Biochemist: How does the starting antibody Fv sit on its target, a Tram-like protein from an unclassified Campylobacter?

The target, possibly a single domain of that protein: MNTLNKGINMLNFTNMNYIDLKAFTKKKTIFCALNSNAFCMSYEGKNRFLQKDGLALLSLQEELYKTFNLKQKLRYFFIKNALCSKAKTILEEKGFICSYVI

The starting design: VH: QVQLVQSGAEVKKPGSSVKVSCKASGYNFTTYETHWVRQAPGQGLEWMGVILPNDGSTDYNQRFKGRVTITADESTSTAYMELSSLRSEDTAVYYCARSTIVSYYFDYWGQGTLVTVSS VL: DIVMTQTPLSLSVTPGQPASISCRSSRSVDDDGYLRAVHWYLQKPGQSPQLLIYKVPYREIGVPDRFSGSGSGTDFTLKISRVEAEDVGVYYCSQDDDTSSTFGQGTKLEIK

In silico complex, binder last:
Amino acid sequence: MNTLNKGINMLNFTNMNYIDLKAFTKKKTIFCALNSNAFCMSYEGKNRFLQKDGLALLSLQEELYKTFNLKQKLRYFFIKNALCSKAKTILEEKGFICSYVI
Amino acid sequence: QVQLVQSGAEVKKPGSSVKVSCKASGYNFTTYETHWVRQAPGQGLEWMGVILPNDGSTDYNQRFKGRVTITADESTSTAYMELSSLRSEDTAVYYCARSTIVSYYFDYWGQGTLVTVSS
Amino acid sequence: DIVMTQTPLSLSVTPGQPASISCRSSRSVDDDGYLRAVHWYLQKPGQSPQLLIYKVPYREIGVPDRFSGSGSGTDFTLKISRVEAEDVGVYYCSQDDDTSSTFGQGTKLEIK
Repeated sequence: MNTLNKGINMLNFTNMNYIDLKAFTKKKTIFCALNSNAFCMSYEGKNRFLQKDGLALLSLQEELYKTFNLKQKLRYFFIKNALCSKAKTILEEKGFICSYVI
Repeated sequence: QVQLVQSGAEVKKPGSSVKVSCKASGYNFTTYETHWVRQAPGQGLEWMGVILPNDGSTDYNQRFKGRVTITADESTSTAYMELSSLRSEDTAVYYCARSTIVSYYFDYWGQGTLVTVSS
Repeated sequence: DIVMTQTPLSLSVTPGQPASISCRSSRSVDDDGYLRAVHWYLQKPGQSPQLLIYKVPYREIGVPDRFSGSGSGTDFTLKISRVEAEDVGVYYCSQDDDTSSTFGQGTKLEIK
């Protein structure tokens, strides 16, 4: 949650609604919030974020858009740990803006 | 438009092998998993296994005890299922189906491939 | 080793009347370290299965709202509020986890 909130604050996003991900993933290191314009996700884990993690994140995002009929065109991924270049590439190819947060 | 198109029907003798193909189109083949499910005549659905084409990782239904091998070719967006040491009870329609990486529910299915095992 | 048990195995319904199909799992969606969910499919005569409900209670895109899924733990129900002729076929529930999927034995729905 810290990484998500820091990214949201850094970009001055307001009126964020947090999504409970319990029904969609057992990962406790992934968090999600959105408003009318932006869809934001974060990784709170300590391990390097690998390509497989990126693929799983994309699957999760697509399922959330389908289930809740989401339309946000701006998609952000906030991370403070090492992000593998292959993971960054696949996320950016799908329109995520990857942002490091201190 | 998502589409899964399978290879044609096969007639096989006991003890031989069959390899069924499933060509995907209309979506990113590496973003989804591809499953195989079979249905014997007049029977229900039986899950056989799954592949993630990105890294070739698989999971199999233990009931097949190593007789099934699932592979994928990213360059042709095609998954394959090979079943060896065929028996008459392997006569079935074999389906490919896709799921998300995070959950095994099957939103799109191939048309099915009838495999008949007879002497 | 999950077993999904459907009742009834066969159902004959007058058009316009409701129908209800039960699915019971030998393993609760809440009982272990795996994310588990129940899904429902319809296989119309001569066709491949089609998804109706995923991760009960969510309805697949394009599925009419007369179909609904409910339940938790080990007990799940598919309801059709008003059966139509196009609803004929075999209904399957399934349960998944991170590594496998298991189907119920099927429920054949016919029109009287």

Structural biologist: It lies along a target helix and reaches a nearby loop. The structures are computed rather than measured, so every binding effect here is a prediction. HC and LC mark the binder's heavy and light chains, each numbered sequentially.

Along the helix, HC D55 forms a salt bridge with target K52, while HC N54 and HC I101 rest against target L55. HC Y32 and HC Y105 hydrogen-bond to target E62 and E63, respectively. LC K55 pairs with target E63, and LC Y54, LC E60 and LC I61 surround target K66. At the loop, LC L35 covers target A23, F24 and T25, and LC D98 pairs with target K26.

Biochemist: What happens with HC T31E and HC N54Y?

Structural biologist: The design ranks higher and becomes the working design. HC T31 only grazes target S59 and E62, whereas the glutamate forms a salt bridge with target K94. The tyrosine keeps the asparagine's contact with target L55 and adds packing and a hydrogen bond with target Q51. Either gain could contribute.

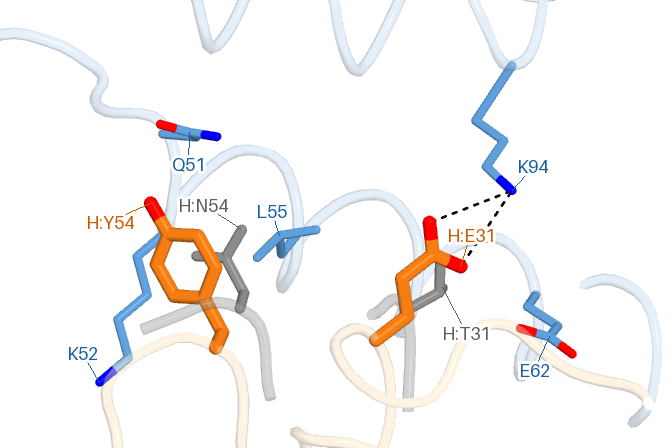
HC T31E and HC N54Y are shown with target Q51, L55 and K94, with old side chains gray, new ones orange and target residues blue. The close-ups each come from a single predicted structure, whose polar contacts are dashed; the text counts only contacts that most of the models share.

Biochemist: What about HC E31K with LC E60Y?

Structural biologist: That pair is predicted to be severely damaging. In the working design, HC E31 pairs with target K94 and LC E60 with target K66. The variant has no reliable placement, so its contacts are unknown, but removing both acids and putting a positive charge near target K94 plausibly spoils the charge match.

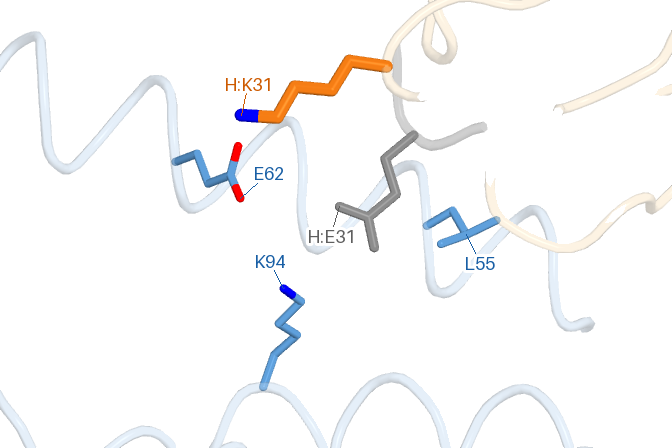
HC E31K is shown with target L55, E62 and K94.

Biochemist: How do HC L52N and HC S57T fare?

Structural biologist: The modelled interaction gets weaker. Both original residues brush target K52, and neither replacement holds a lasting contact. The salt bridge from HC D55 to target K52 also disappears, suggesting that one or both positions help arrange this CDR-H2 loop around the lysine.

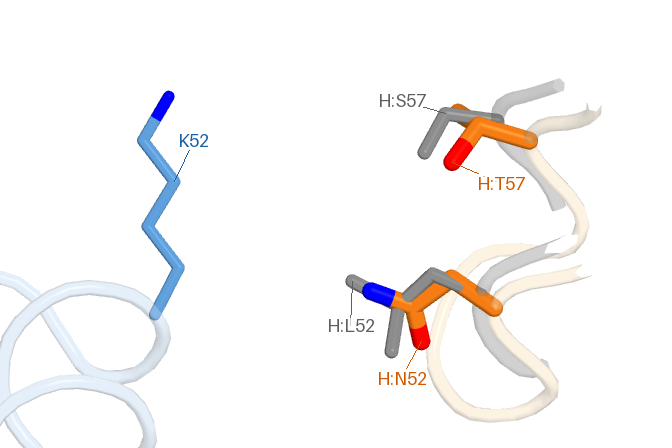
HC L52N and HC S57T appear with target K52.

Biochemist: And HC Y54H together with LC K55L?

Structural biologist: The design ranks far lower. Histidine still lies against target Q51 and L55 but lacks the hydrogen bond to Q51. Leucine meets target F24, yet cannot reproduce the lysine's salt bridge with target E63 or its hydrogen bond to the target A23 backbone.

Elsewhere, LC Y34 gains contact with target K26, while HC D55 loses its salt bridge and LC I61 its packing against target K66. The lost polar bonds probably outweigh the new packing.

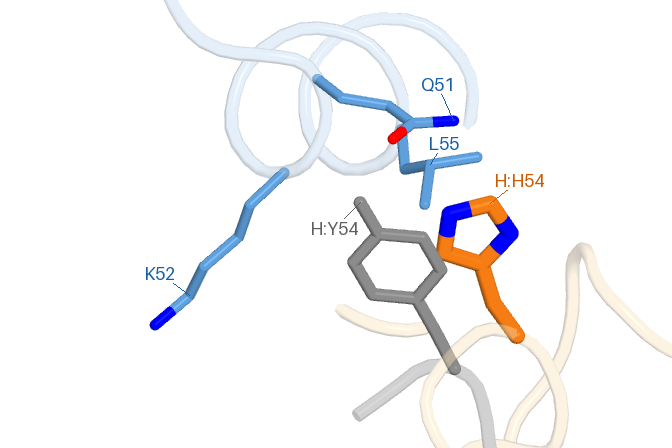
HC Y54H is drawn with target Q51, K52 and L55.

Biochemist: What comes of HC I101V and LC L35M?

Structural biologist: They are predicted to be tolerated, with no real change, and are not carried forward. Valine retains the isoleucine's contact with target L55 and also meets target A56. Methionine covers the same loop residues as leucine and extends to target K26. Both positions seem to accept a similar hydrophobic side chain.

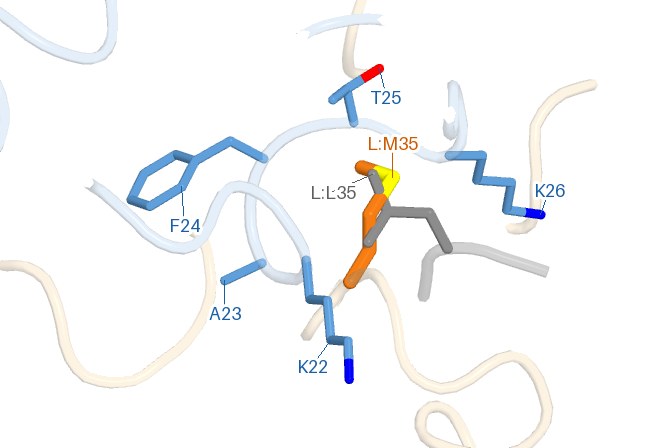
LC L35M is shown with target residues K22 through K26.

Biochemist: How about LC L35F and LC Y54A?

Structural biologist: The calculation strongly disfavors them and yields no trustworthy arrangement of the complex. LC Y54, although a framework residue, lies against target K66 and hydrogen-bonds to target T67, and alanine has neither the ring nor the hydroxyl. Phenylalanine also adds bulk where leucine meets the target loop, so this design alone cannot separate the effects.

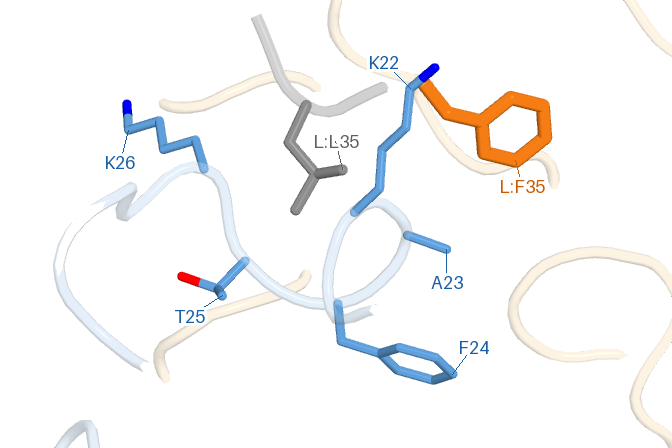
LC L35F is overlaid on the working design's pose, with target K22 through K26.

Biochemist: What do HC S57E, LC Y54K and LC I61E do?

Structural biologist: Together they rank much lower, and the binder's position becomes uncertain. HC S57 only skims target K52, but LC Y54 and LC I61 both press against target K66. A lysine has a long hydrocarbon stem, and replacing its packing partners with charged residues, one of them positive, may be costly.

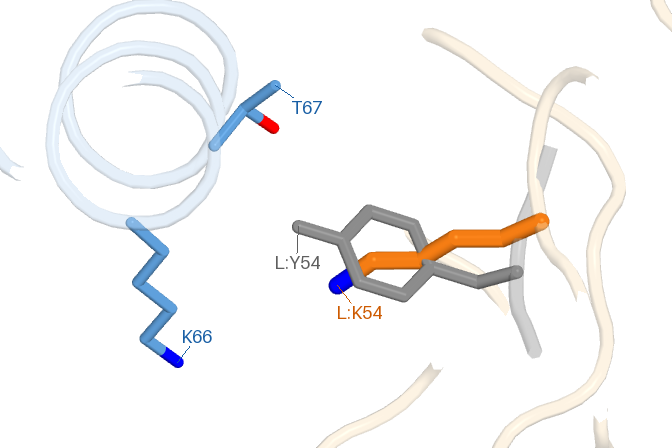
LC Y54K appears with target K66 and T67.

Biochemist: And if the edits are LC E60L and LC I61W?

Structural biologist: The modelled interaction gets far weaker, leaving no dependable structure to inspect. Leucine cannot replace the glutamate's salt bridge with target K66, and tryptophan may be too large for the place isoleucine occupies beside that lysine. Both explanations are inferences from the old contacts.

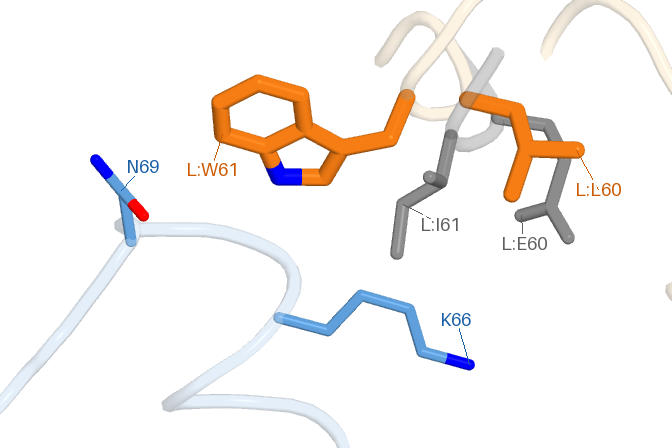
LC E60L and LC I61W are drawn with target K66 and N69.

Biochemist: Where do LC L35Y and LC K55E land?

Structural biologist: Far below the working design, with no convincing binding geometry. The glutamate puts a negative charge where lysine pairs with target E63, so repulsion is plausible, and it cannot donate the hydrogen bond to the target A23 backbone. Tyrosine may also fit the target loop less well than leucine.

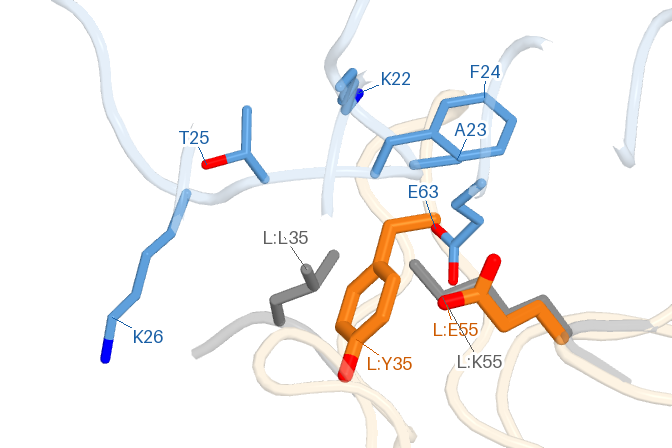
LC L35Y and LC K55E are overlaid on the working design's pose, with target K22 through K26 and E63.

Biochemist: What about LC K55N with LC E60Q?

Structural biologist: These edits are predicted to be highly damaging, and the new contacts cannot be assigned reliably. Both replacements are polar but neutral, so the salt bridges with target E63 and K66 are no longer possible. Polarity alone appears insufficient at one or both positions.

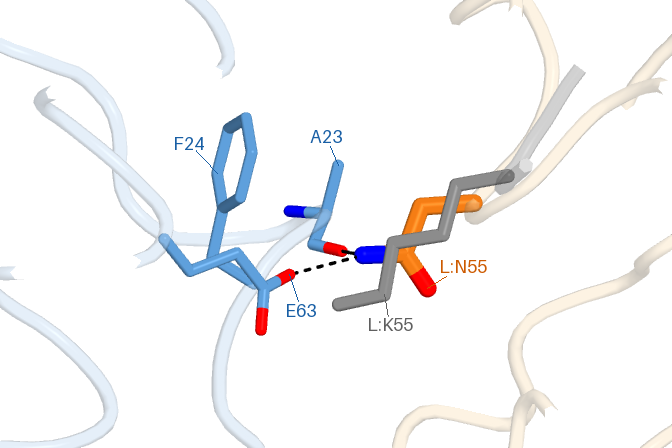
LC K55N is shown with target A23, F24 and E63.

Biochemist: How does HC Y54W with LC K55R compare?

Structural biologist: It ranks lower. Arginine preserves the lysine's bonds to target E63 and the A23 backbone, and adds contact with target F24. Tryptophan spreads over target Q51, K52 and L55 but gives up the tyrosine's hydrogen bond to Q51. That loss could explain the result, though a cost from the larger arginine remains possible.

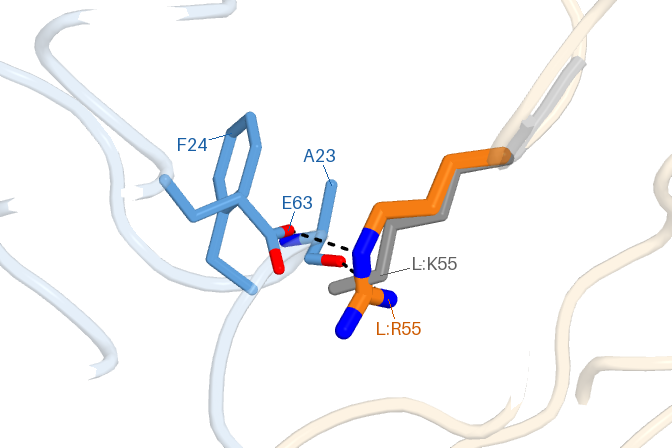
LC K55R appears with target A23, F24 and E63.

Biochemist: What is the effect of LC L35F, LC I61V and LC D98E?

Structural biologist: The ranking is essentially unchanged, and the working design stays. Phenylalanine loses the leucine's hold on the target loop, and valine scarcely reaches target K66. Glutamate trades the salt bridge with target K26 for packing and a backbone hydrogen bond there, while LC K55 gains a bond to the target F24 backbone.

Gains may offset losses. Since LC L35F is tolerated here, LC Y54A looks the likelier problem in their earlier pairing.

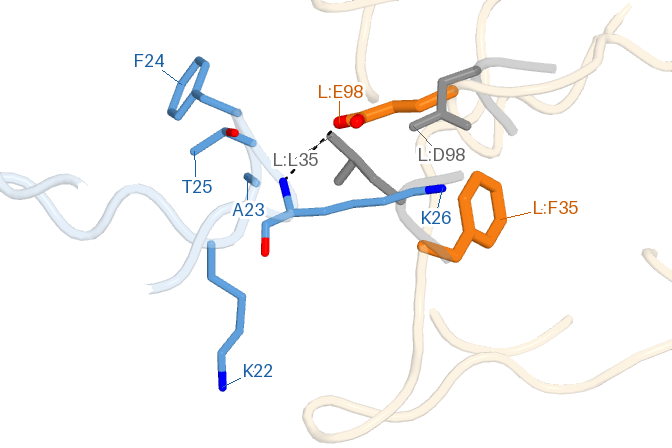
LC L35F and LC D98E are drawn with target K22 through K26.

Biochemist: And HC Y32H with LC D98N?

Structural biologist: The calculation is about neutral on them, and neither is kept. Histidine retains only a faint contact with target E62 in place of the tyrosine's hydrogen bond, and asparagine loses the salt bridge with target K26. The contacts do not explain why this costs so little.

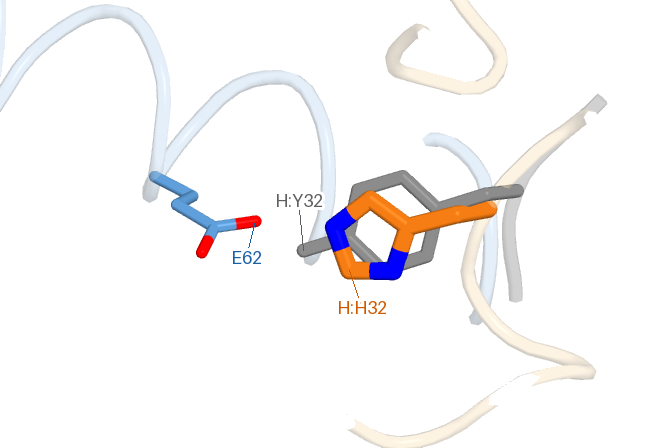
HC Y32H is shown with target E62.

Biochemist: What happens when HC Y54W is paired with LC L35M?

Structural biologist: The modelled interaction weakens. Methionine again extends the loop contact to target K26, while tryptophan sits against target K52 and L55 without bonding to Q51. Because LC L35M is tolerated in another pairing, suspicion falls on the tryptophan. Every replacement of HC Y54 loses that hydrogen bond and ranks lower, although always alongside another edit.

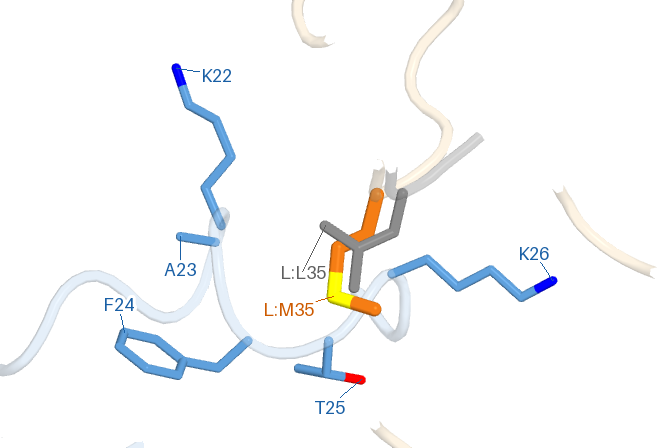
LC L35M appears with target K22 through K26.

Biochemist: How do HC T100L, HC V102T and LC G33D fare?

Structural biologist: They are predicted to be highly advantageous, and all three enter the working design. HC T100 hardly meets target S59 and E63, whereas leucine packs against target E62 and E63, probably using the hydrocarbon portions of those glutamates.

HC T102 exchanges the valine's packing against target S59 for light contacts with target F24, A56, S59 and E63. LC D33 just reaches target K26, where glycine has no lasting contact. The leucine is the most visible gain, but its contribution is not isolated.

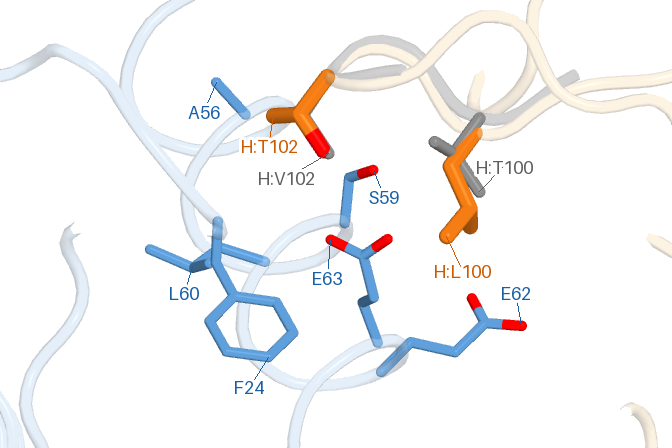
HC T100L and HC V102T are drawn with target F24, A56, S59, E62 and E63.

Biochemist: What about LC Y34K and LC D98S?

Structural biologist: The calculation favors this design, and both edits are kept. Lysine brushes target K26, where the tyrosine has no stable contact. Serine gives up the aspartate's packing and salt bridge with target K26, and LC L35 now packs against that residue. The loop may settle differently, but these contacts do not clearly account for the improvement.

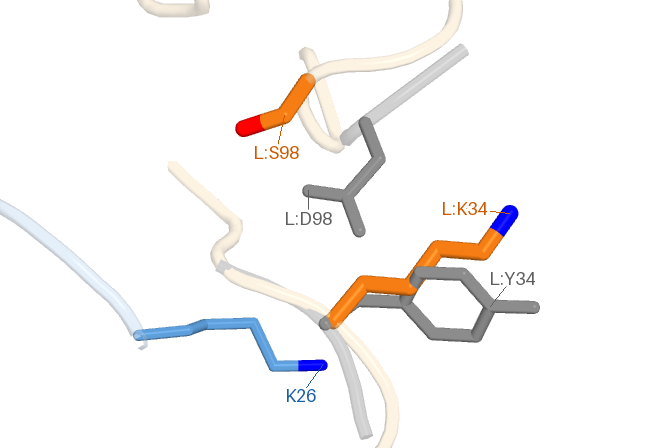
LC Y34K and LC D98S are shown with target K26.

Biochemist: Which design ranks highest overall?

Structural biologist: This working design, which carries HC T31E, HC N54Y, HC T100L, HC V102T, LC G33D, LC Y34K and LC D98S. It ranks far above the start, and its interface is predicted with confidence.

Its sequence: VH: QVQLVQSGAEVKKPGSSVKVSCKASGYNFTEYETHWVRQAPGQGLEWMGVILPYDGSTDYNQRFKGRVTITADESTSTAYMELSSLRSEDTAVYYCARSLITSYYFDYWGQGTLVTVSS VL: DIVMTQTPLSLSVTPGQPASISCRSSRSVDDDDKLRAVHWYLQKPGQSPQLLIYKVPYREIGVPDRFSGSGSGTDFTLKISRVEAEDVGVYYCSQDDSTSSTFGQGTKLEIK

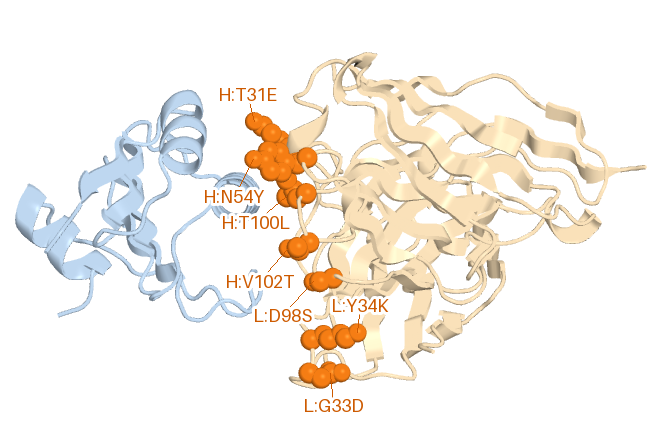
The whole final complex is shown with the target pale blue, the binder pale orange and side chains that differ from the start as orange spheres.

Biochemist: So what does this target want from a binder?

Structural biologist: The predictions favor complementary charges: acids at HC 31, HC 55 and LC 60 facing target K94, K52 and K66, and lysine at LC 55 linking target E63 to the A23 backbone. They also favor tyrosines that both pack and hydrogen-bond, at HC 54 against target Q51 and L55, and at LC 54 against target K66 and T67.

In the favored design, hydrophobic HC L100 and HC I101 cover the helix, HC S103 and HC Y105 hydrogen-bond to target E63, and LC Y58 lies against target F24 and T67. HC 32, LC 35 and LC 98 appear more permissive, and the salt bridge with target K26 seems dispensable.

Because the edits come in groups, these preferences remain inferences. The predictions argue against reversing the charge at HC 31, removing it at LC 55 or LC 60, replacing either chain's Y54, disturbing the loop around HC D55, or putting a bulky or charged side chain at LC 61.